# Minibinder contacts on a bleomycin resistance protein

The target is the bleomycin resistance protein from Pseudomonadota.

Target sequence: MASILDTNHTSFTVSDLDRSIAFFQEVLGFEVTSKAPRAPEVIERVTGIKGARVMIAYVRGPGHSIELIEYSGPDDRTGVRPRACDTGFCHLAYDVTGLDELIEASAVHGVTAEGEIITVDQGPNAGARIVYLRDRDGITFELIEKPA

Starting binder sequence: DAERAAAYEAFAREEGRIAFEEYLELHKDSLTPEEAAELREYFRKNPVEMYDRFANQGMTPQELLALIRQ

A model of the two together, with the target as the first chain:
């Protein structure tokens, strides 16, 4: 019988691998466990993209590892920045402490809020503060600071 | 197939070895010289397995040492 056993990782394609690593490591405190290429023949076959060349890093945080992939081929790569209302948009959410400090540190790495910091008004999470932060590639983090 | 397997092994031995040395440098503060030597010797004998573990699976050197010592 087929079954899902576990979450292995979440992956993001990024435009600048070292910049993304620095954000995860220096701001979020994740551990960089590996940084290495993939064999071109393997990456081409698994993605179906001719000319694909990648450098991949794993950054390990709470829950599961994040895989960060920078492509150096093919030459016709583009950036997309879907809005939260656009189909295919996704974000990664973390419970945090020190939200204001995290927002400030994130901005040093070009990871900034495009909306407001909100305070939850009602329900079991009343008093929590929430913000969406986005990096230059449109990768979106929801940071949730529980009420004091 | 055998041709793809041989090509992948060549990649692991050549480009993979360069990446492996950079991986050891990334982790240098958590490794003794003896541990690094142990990992290098295992890589030399098992380049495909080691590349898959450190690069494709993102394992740390301590996870690798635990695994190869079994």

All structures and outcomes here were predicted by computation, and none was confirmed by experiment.

## Along the target's strand and loop

The first variant combined the binder swaps L26N, F54L and E63T. Leu26 had rested against target Val32, the backbone of Phe54 had hydrogen-bonded to target Ser34, and Glu63 had formed a salt bridge with target Arg60. The calculation strongly disfavored the variant and found no reliable binding pose, so the starting sequence remained the working design. Losing a nonpolar contact and a charge pair may both have mattered, but their effects could not be separated.

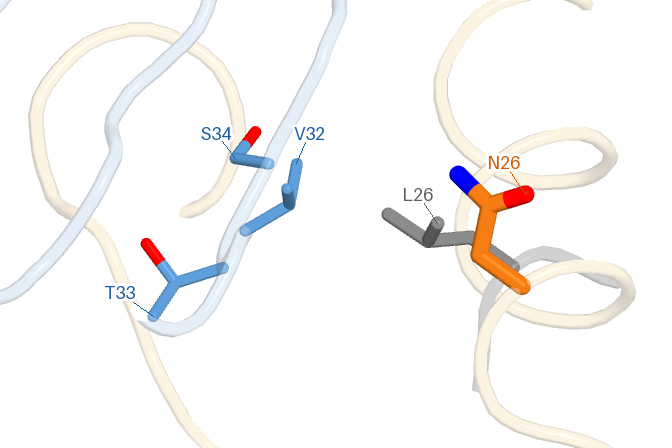
L26N near target Val32, Thr33 and Ser34, with the variant overlaid on the earlier pose (old side chain gray, new one orange, target residues blue). Dashes in these pictures mark polar contacts in a single prediction; a bond that most other predictions lack is treated as absent in the text.

Y51W replaced a tyrosine in binder helix 3 that lay against target Ala36 and hydrogen-bonded to the backbone of target Pro37. The predicted loss was large, and the binder's placement became uncertain. Tryptophan is aromatic but bulkier and has no hydroxyl, so it probably could not reproduce tyrosine's fit.

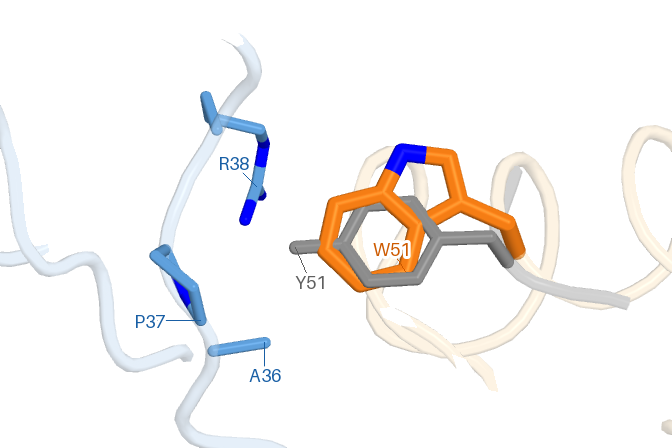
Y51W beside target Ala36, Pro37 and Arg38.

The next variant carried F11R, A55I and M59L. Binder Phe11 had covered target Arg38, Ala39 and Pro40, the Ala55 backbone had bonded to target Arg38, and Met59 had only grazed target Thr33 and Arg60. It ranked far lower, with no dependable pose. Placing a positive charge near the target's Arg38 was one plausible cause, although the other swaps could have contributed.

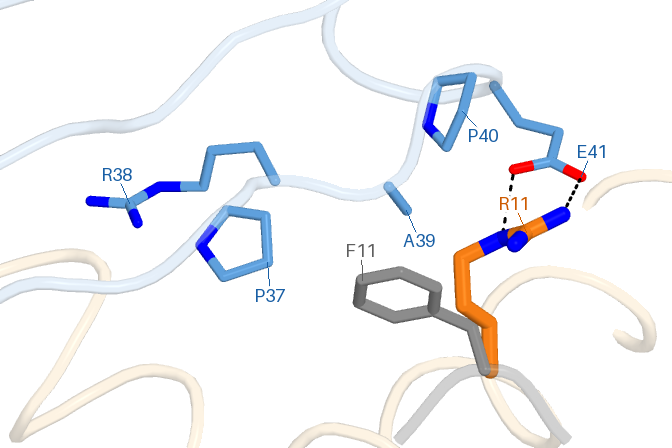
F11R and the target stretch from Pro37 to Glu41.

Y51L and E63V together changed the binder's tyrosine at target Ala36 and Pro37 and its glutamate paired with target Arg60. The modelled interface deteriorated sharply, leaving no clear docking position. Neither nonpolar replacement can form a side-chain hydrogen bond or salt bridge, so either might have been responsible.

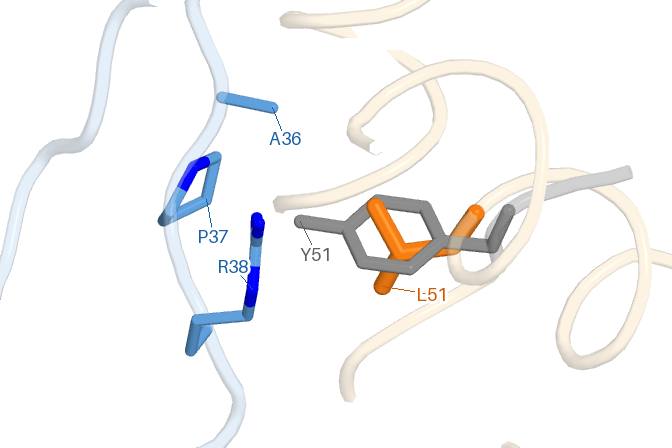
Y51L next to target Ala36, Pro37 and Arg38.

F54N was tested alone, at the binder position whose backbone bonded to target Ser34. It was expected to hurt badly, and no trustworthy pose emerged. Asparagine has the same backbone groups as phenylalanine, so the side chain seemed to matter too, perhaps by sheltering the bond or stabilizing helix 3.

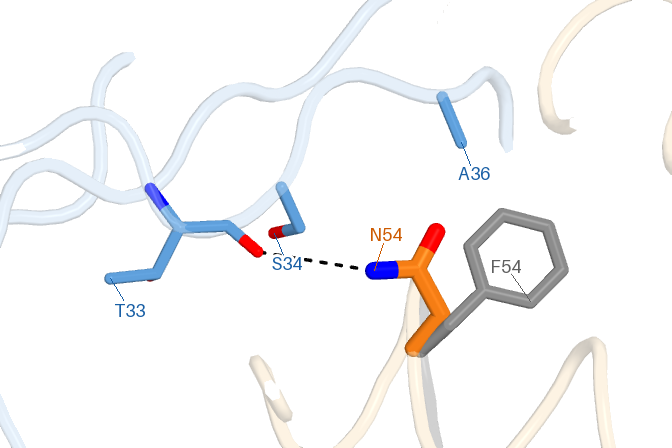
F54N with target Thr33, Ser34 and Ala36.

## Binder side chains facing Lys35 to Pro40 of the target

Y23N exchanged a helix 1 ring that leaned on target Ser34 for a small amide. This variant ranked higher and became the working design. Asn23 hydrogen-bonded to the backbone of target Lys35. Elsewhere, binder His27 gained a bond to the backbone of target Val32 and binder Phe54 settled against target Ala36, while binder Asn56 lost its backbone bond to target Tyr58. An exposed strand offers backbone polar groups, and the short amide probably matched them better than the ring had.

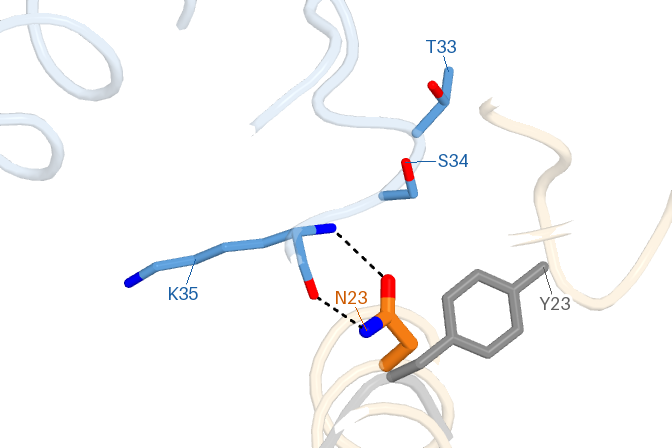
Y23N alongside target Thr33, Ser34 and Lys35.

F11A, Y51A and E63N followed as a set. In the working design, Phe11 spanned target Pro37 to Pro40, Tyr51 bonded to the backbone of target Pro37, and Glu63 paired with target Arg60. The result was a large predicted loss without a credible pose. Removing both rings and the charge probably stripped away too much, though no single swap could be blamed.

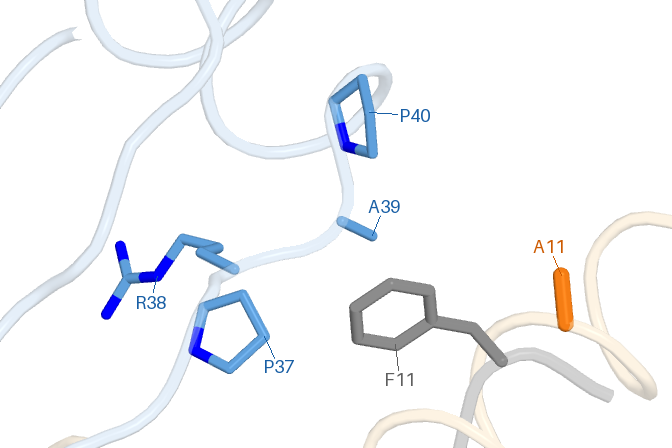
F11A facing target Pro37, Arg38, Ala39 and Pro40.

Y51H put a smaller polar ring in place of the binder tyrosine that bonded to target Pro37. The calculation disfavored it. His51 made only glancing contact with target Ala36 and Pro37. Binder Asn23 gained packing on target Ser34 and binder Asn56 recovered its bond to target Tyr58, but these did not compensate. Histidine was probably too short to reach the backbone as the tyrosine hydroxyl had.

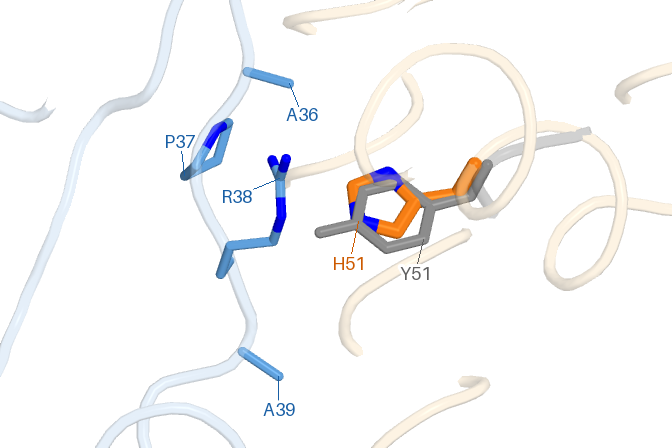
Y51H near target Ala36, Pro37, Arg38 and Ala39.

Another variant paired F11E with G58F. Binder Phe11 had lain across target Pro37 to Pro40, and the backbone of binder Gly58 had bonded to target Thr33. It ranked much lower and could not be placed with confidence. Glutamate is a poor partner for proline and alanine, and a ring in place of glycine may have crowded the target or strained the binder's loop.

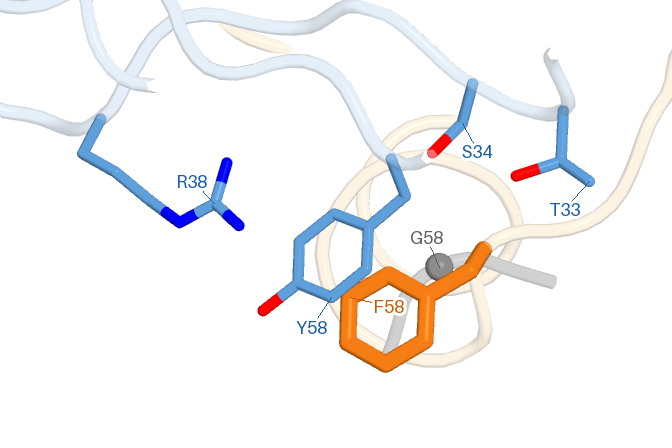
G58F among target Thr33, Ser34, Arg38 and Tyr58.

## The binder's periphery and the strand contacts

D1S altered the binder's first residue, which had no lasting contact with the target. The ranking was essentially unchanged, and the swap was not kept. Ser1 also stayed clear of the target, which probably explained the indifference.

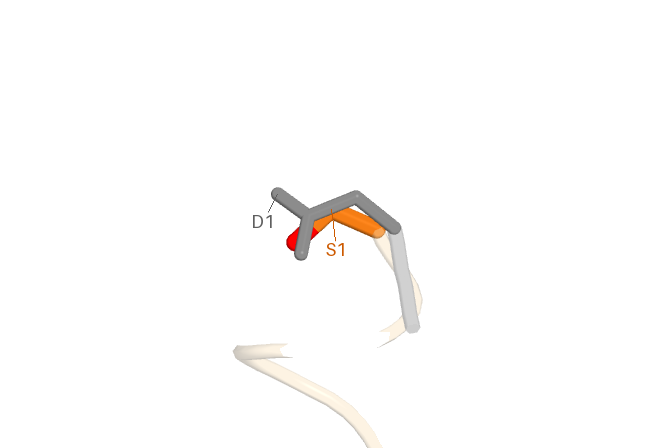
D1S, with no target residue close enough to be drawn.

L26M and F54M introduced methionines where Leu26 had touched target Val32 and Phe54 had both bonded to target Ser34 and rested on target Ala36. The modelled interface improved, and both swaps entered the working design. Met26 only brushed target Val32 and Lys35, while Met54 kept the backbone bond but gave up the Ala36 packing. These contacts did not explain the gain. Flexible nonpolar side chains may have eased the fit, but neither swap was tested alone.

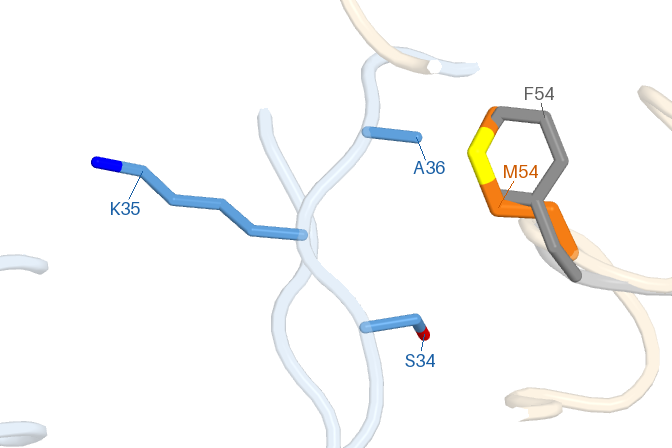
F54M beside target Ser34, Lys35 and Ala36.

Y8W, H27L and G58V were made together. Binder Tyr8 had nestled against target Ala39 and Val42, His27 had bonded to the backbone of target Val32, and the Gly58 backbone had bonded to target Thr33. The variant was heavily disfavored and had no settled pose. Possible causes included the larger ring, leucine's lack of a polar group, and a branched side chain in a loop that may need glycine's flexibility.

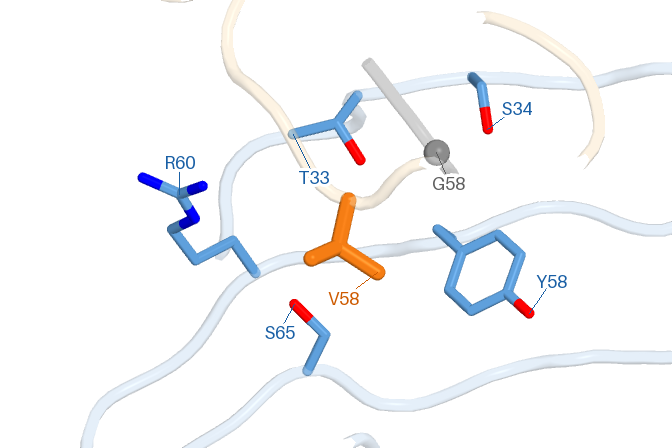
G58V with target Thr33, Ser34, Tyr58, Arg60 and Ser65.

## Helices 1 and 3 and the surrounding surface

Y8Q, F11L and E15P all fell in binder helix 1. Tyr8 had contacted target Ala39 and Val42, Phe11 had covered target Pro37 to Pro40, and Glu15 had lightly touched target Pro37. A steep predicted loss followed, and the pose became unreliable. Proline tends to break helices, so the result could reflect damage to the fold as well as the removal of the aromatic rings.

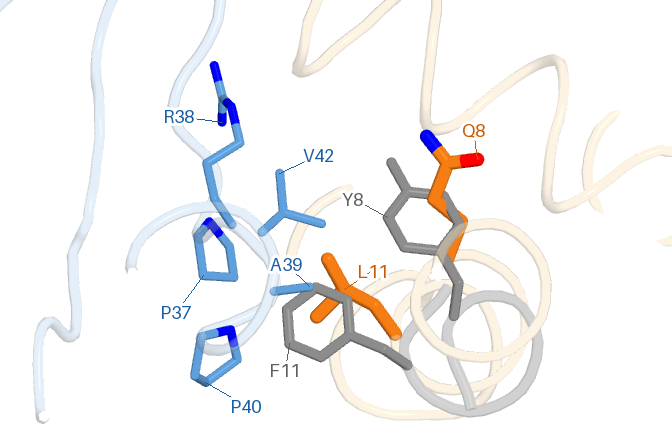
F11L and Y8Q facing target Pro37, Arg38, Ala39, Pro40 and Val42.

M54D placed a charge at the binder position whose backbone bonded to target Ser34. It ranked far lower, even though Asp54 retained that bond. Together with F54N, this suggested that short polar side chains suit the site poorly, perhaps because they are costly to shield from water and support a helix less well than methionine.

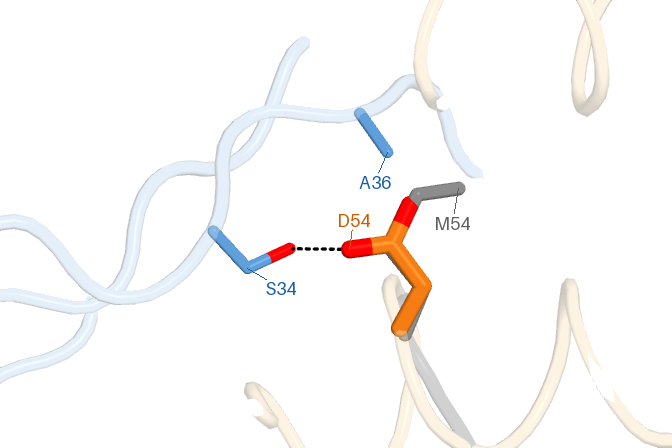
M54D near target Ser34 and Ala36.

L31I and A66E changed a binder loop residue and a helix 4 residue, neither in steady contact with the target. The calculation was about neutral, and the working design stayed as it was. The new side chains also remained off the interface, and added packing between binder His27 and target Thr33 brought no evident benefit.

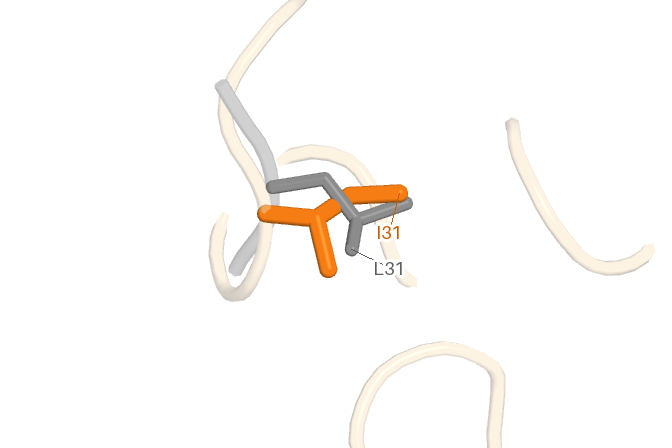
L31I, with no target residue near enough to appear.

D1S returned in a variant with D52N and N56W. Binder Asp1 and Asp52 had made no persistent target contact, whereas Asn56 had hydrogen-bonded to target Arg38. This was a predicted gain, and all three swaps were carried forward. Trp56 lay against target Arg38 and Val42, while Ser1 and Asn52 stayed out of contact. A broad indole can cover both an arginine side chain and a nonpolar neighbor, making N56W the likeliest contributor. D1S had been neutral earlier, but an effect of D52N could not be excluded.

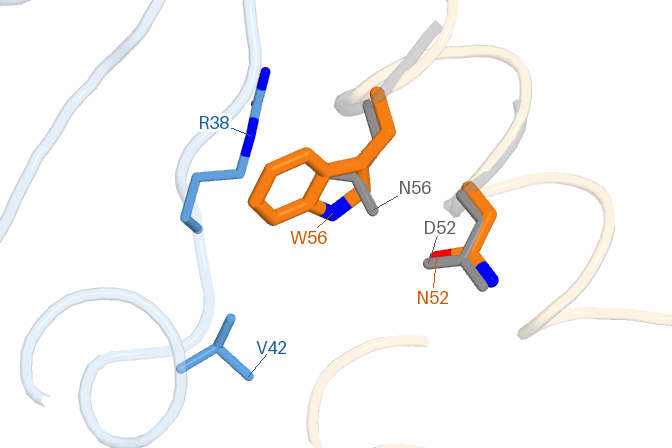
N56W and D52N with target Arg38 and Val42.

N23Y restored the original tyrosine where binder Asn23 bonded to the backbone of target Lys35. The modelled interface deteriorated greatly, and the swap was dropped. Tyr23 leaned on target Ser34 again, binder His27 gained packing and a hydrogen bond at target Thr33, and binder Gly58 gained a backbone bond to target Arg60. However, the Lys35 bond disappeared and binder Phe11 lost contact with target Pro40. The ring may have shifted helix 1, showing that new contacts need not add up to a better fit.

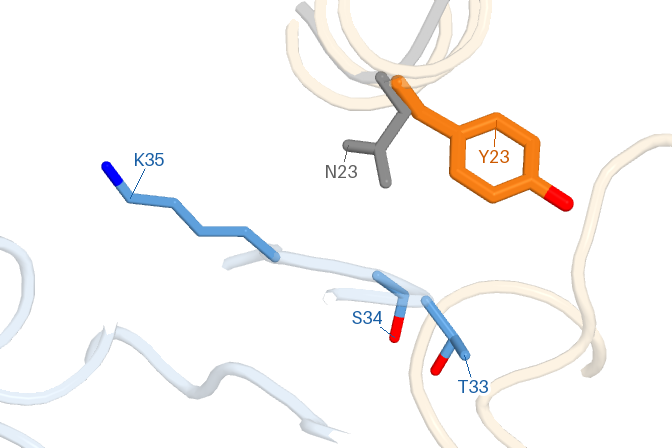
N23Y next to target Thr33, Ser34 and Lys35.

## What the target asks of a binder

The best design carried D1S, Y23N, L26M, D52N, F54M and N56W. It ranked far higher than the start, and its interface was predicted with confidence.

Final binder sequence: SAERAAAYEAFAREEGRIAFEENLEMHKDSLTPEEAAELREYFRKNPVEMYNRMAWQGMTPQELLALIRQ

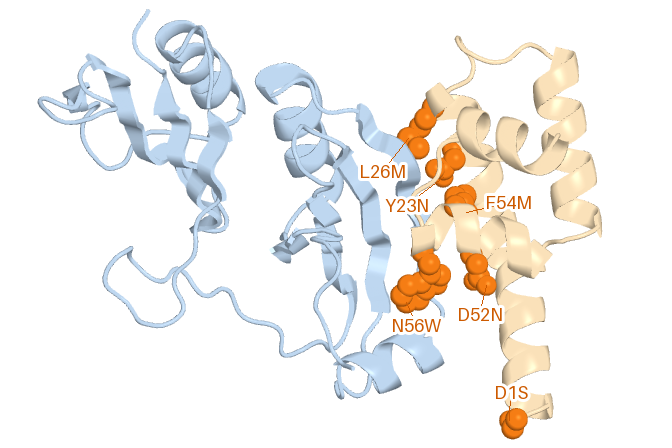
The final complex, with the target pale blue, the binder pale orange and side chains that differ from the start as orange spheres.

The predictions favored a binder that hydrogen-bonds along the target's strand and the adjoining loop. Binder His27, Asn23 and Tyr51 reached the backbone of target Val32, Lys35 and Pro37, respectively, while the backbones of binder Gly58, Met54 and Ala55 engaged target Thr33, Ser34 and Arg38. Single swaps gave the firmest preferences: asparagine over tyrosine at binder position 23, tyrosine over tryptophan or histidine at 51, and a sizeable nonpolar side chain over a short polar one at 54.

The favored design also covered target Pro37 to Val42 with the rings of Tyr8, Phe11 and Trp56, and set Met26 against target Val32. Binder Arg4, Glu22 and Glu63 formed salt bridges with target Glu41, Lys35 and Arg60, respectively, although Arg4 also sat near the like-charged target Arg45.

Every variant that replaced binder Tyr8, Phe11, His27, Gly58 or Glu63 ranked far lower, but always with other swaps present, so keeping them is a precaution. The predictions argued most directly against a ring at binder position 23, losing the tyrosine at 51, and asparagine or aspartate at 54, while the swaps tried only away from the interface made little difference.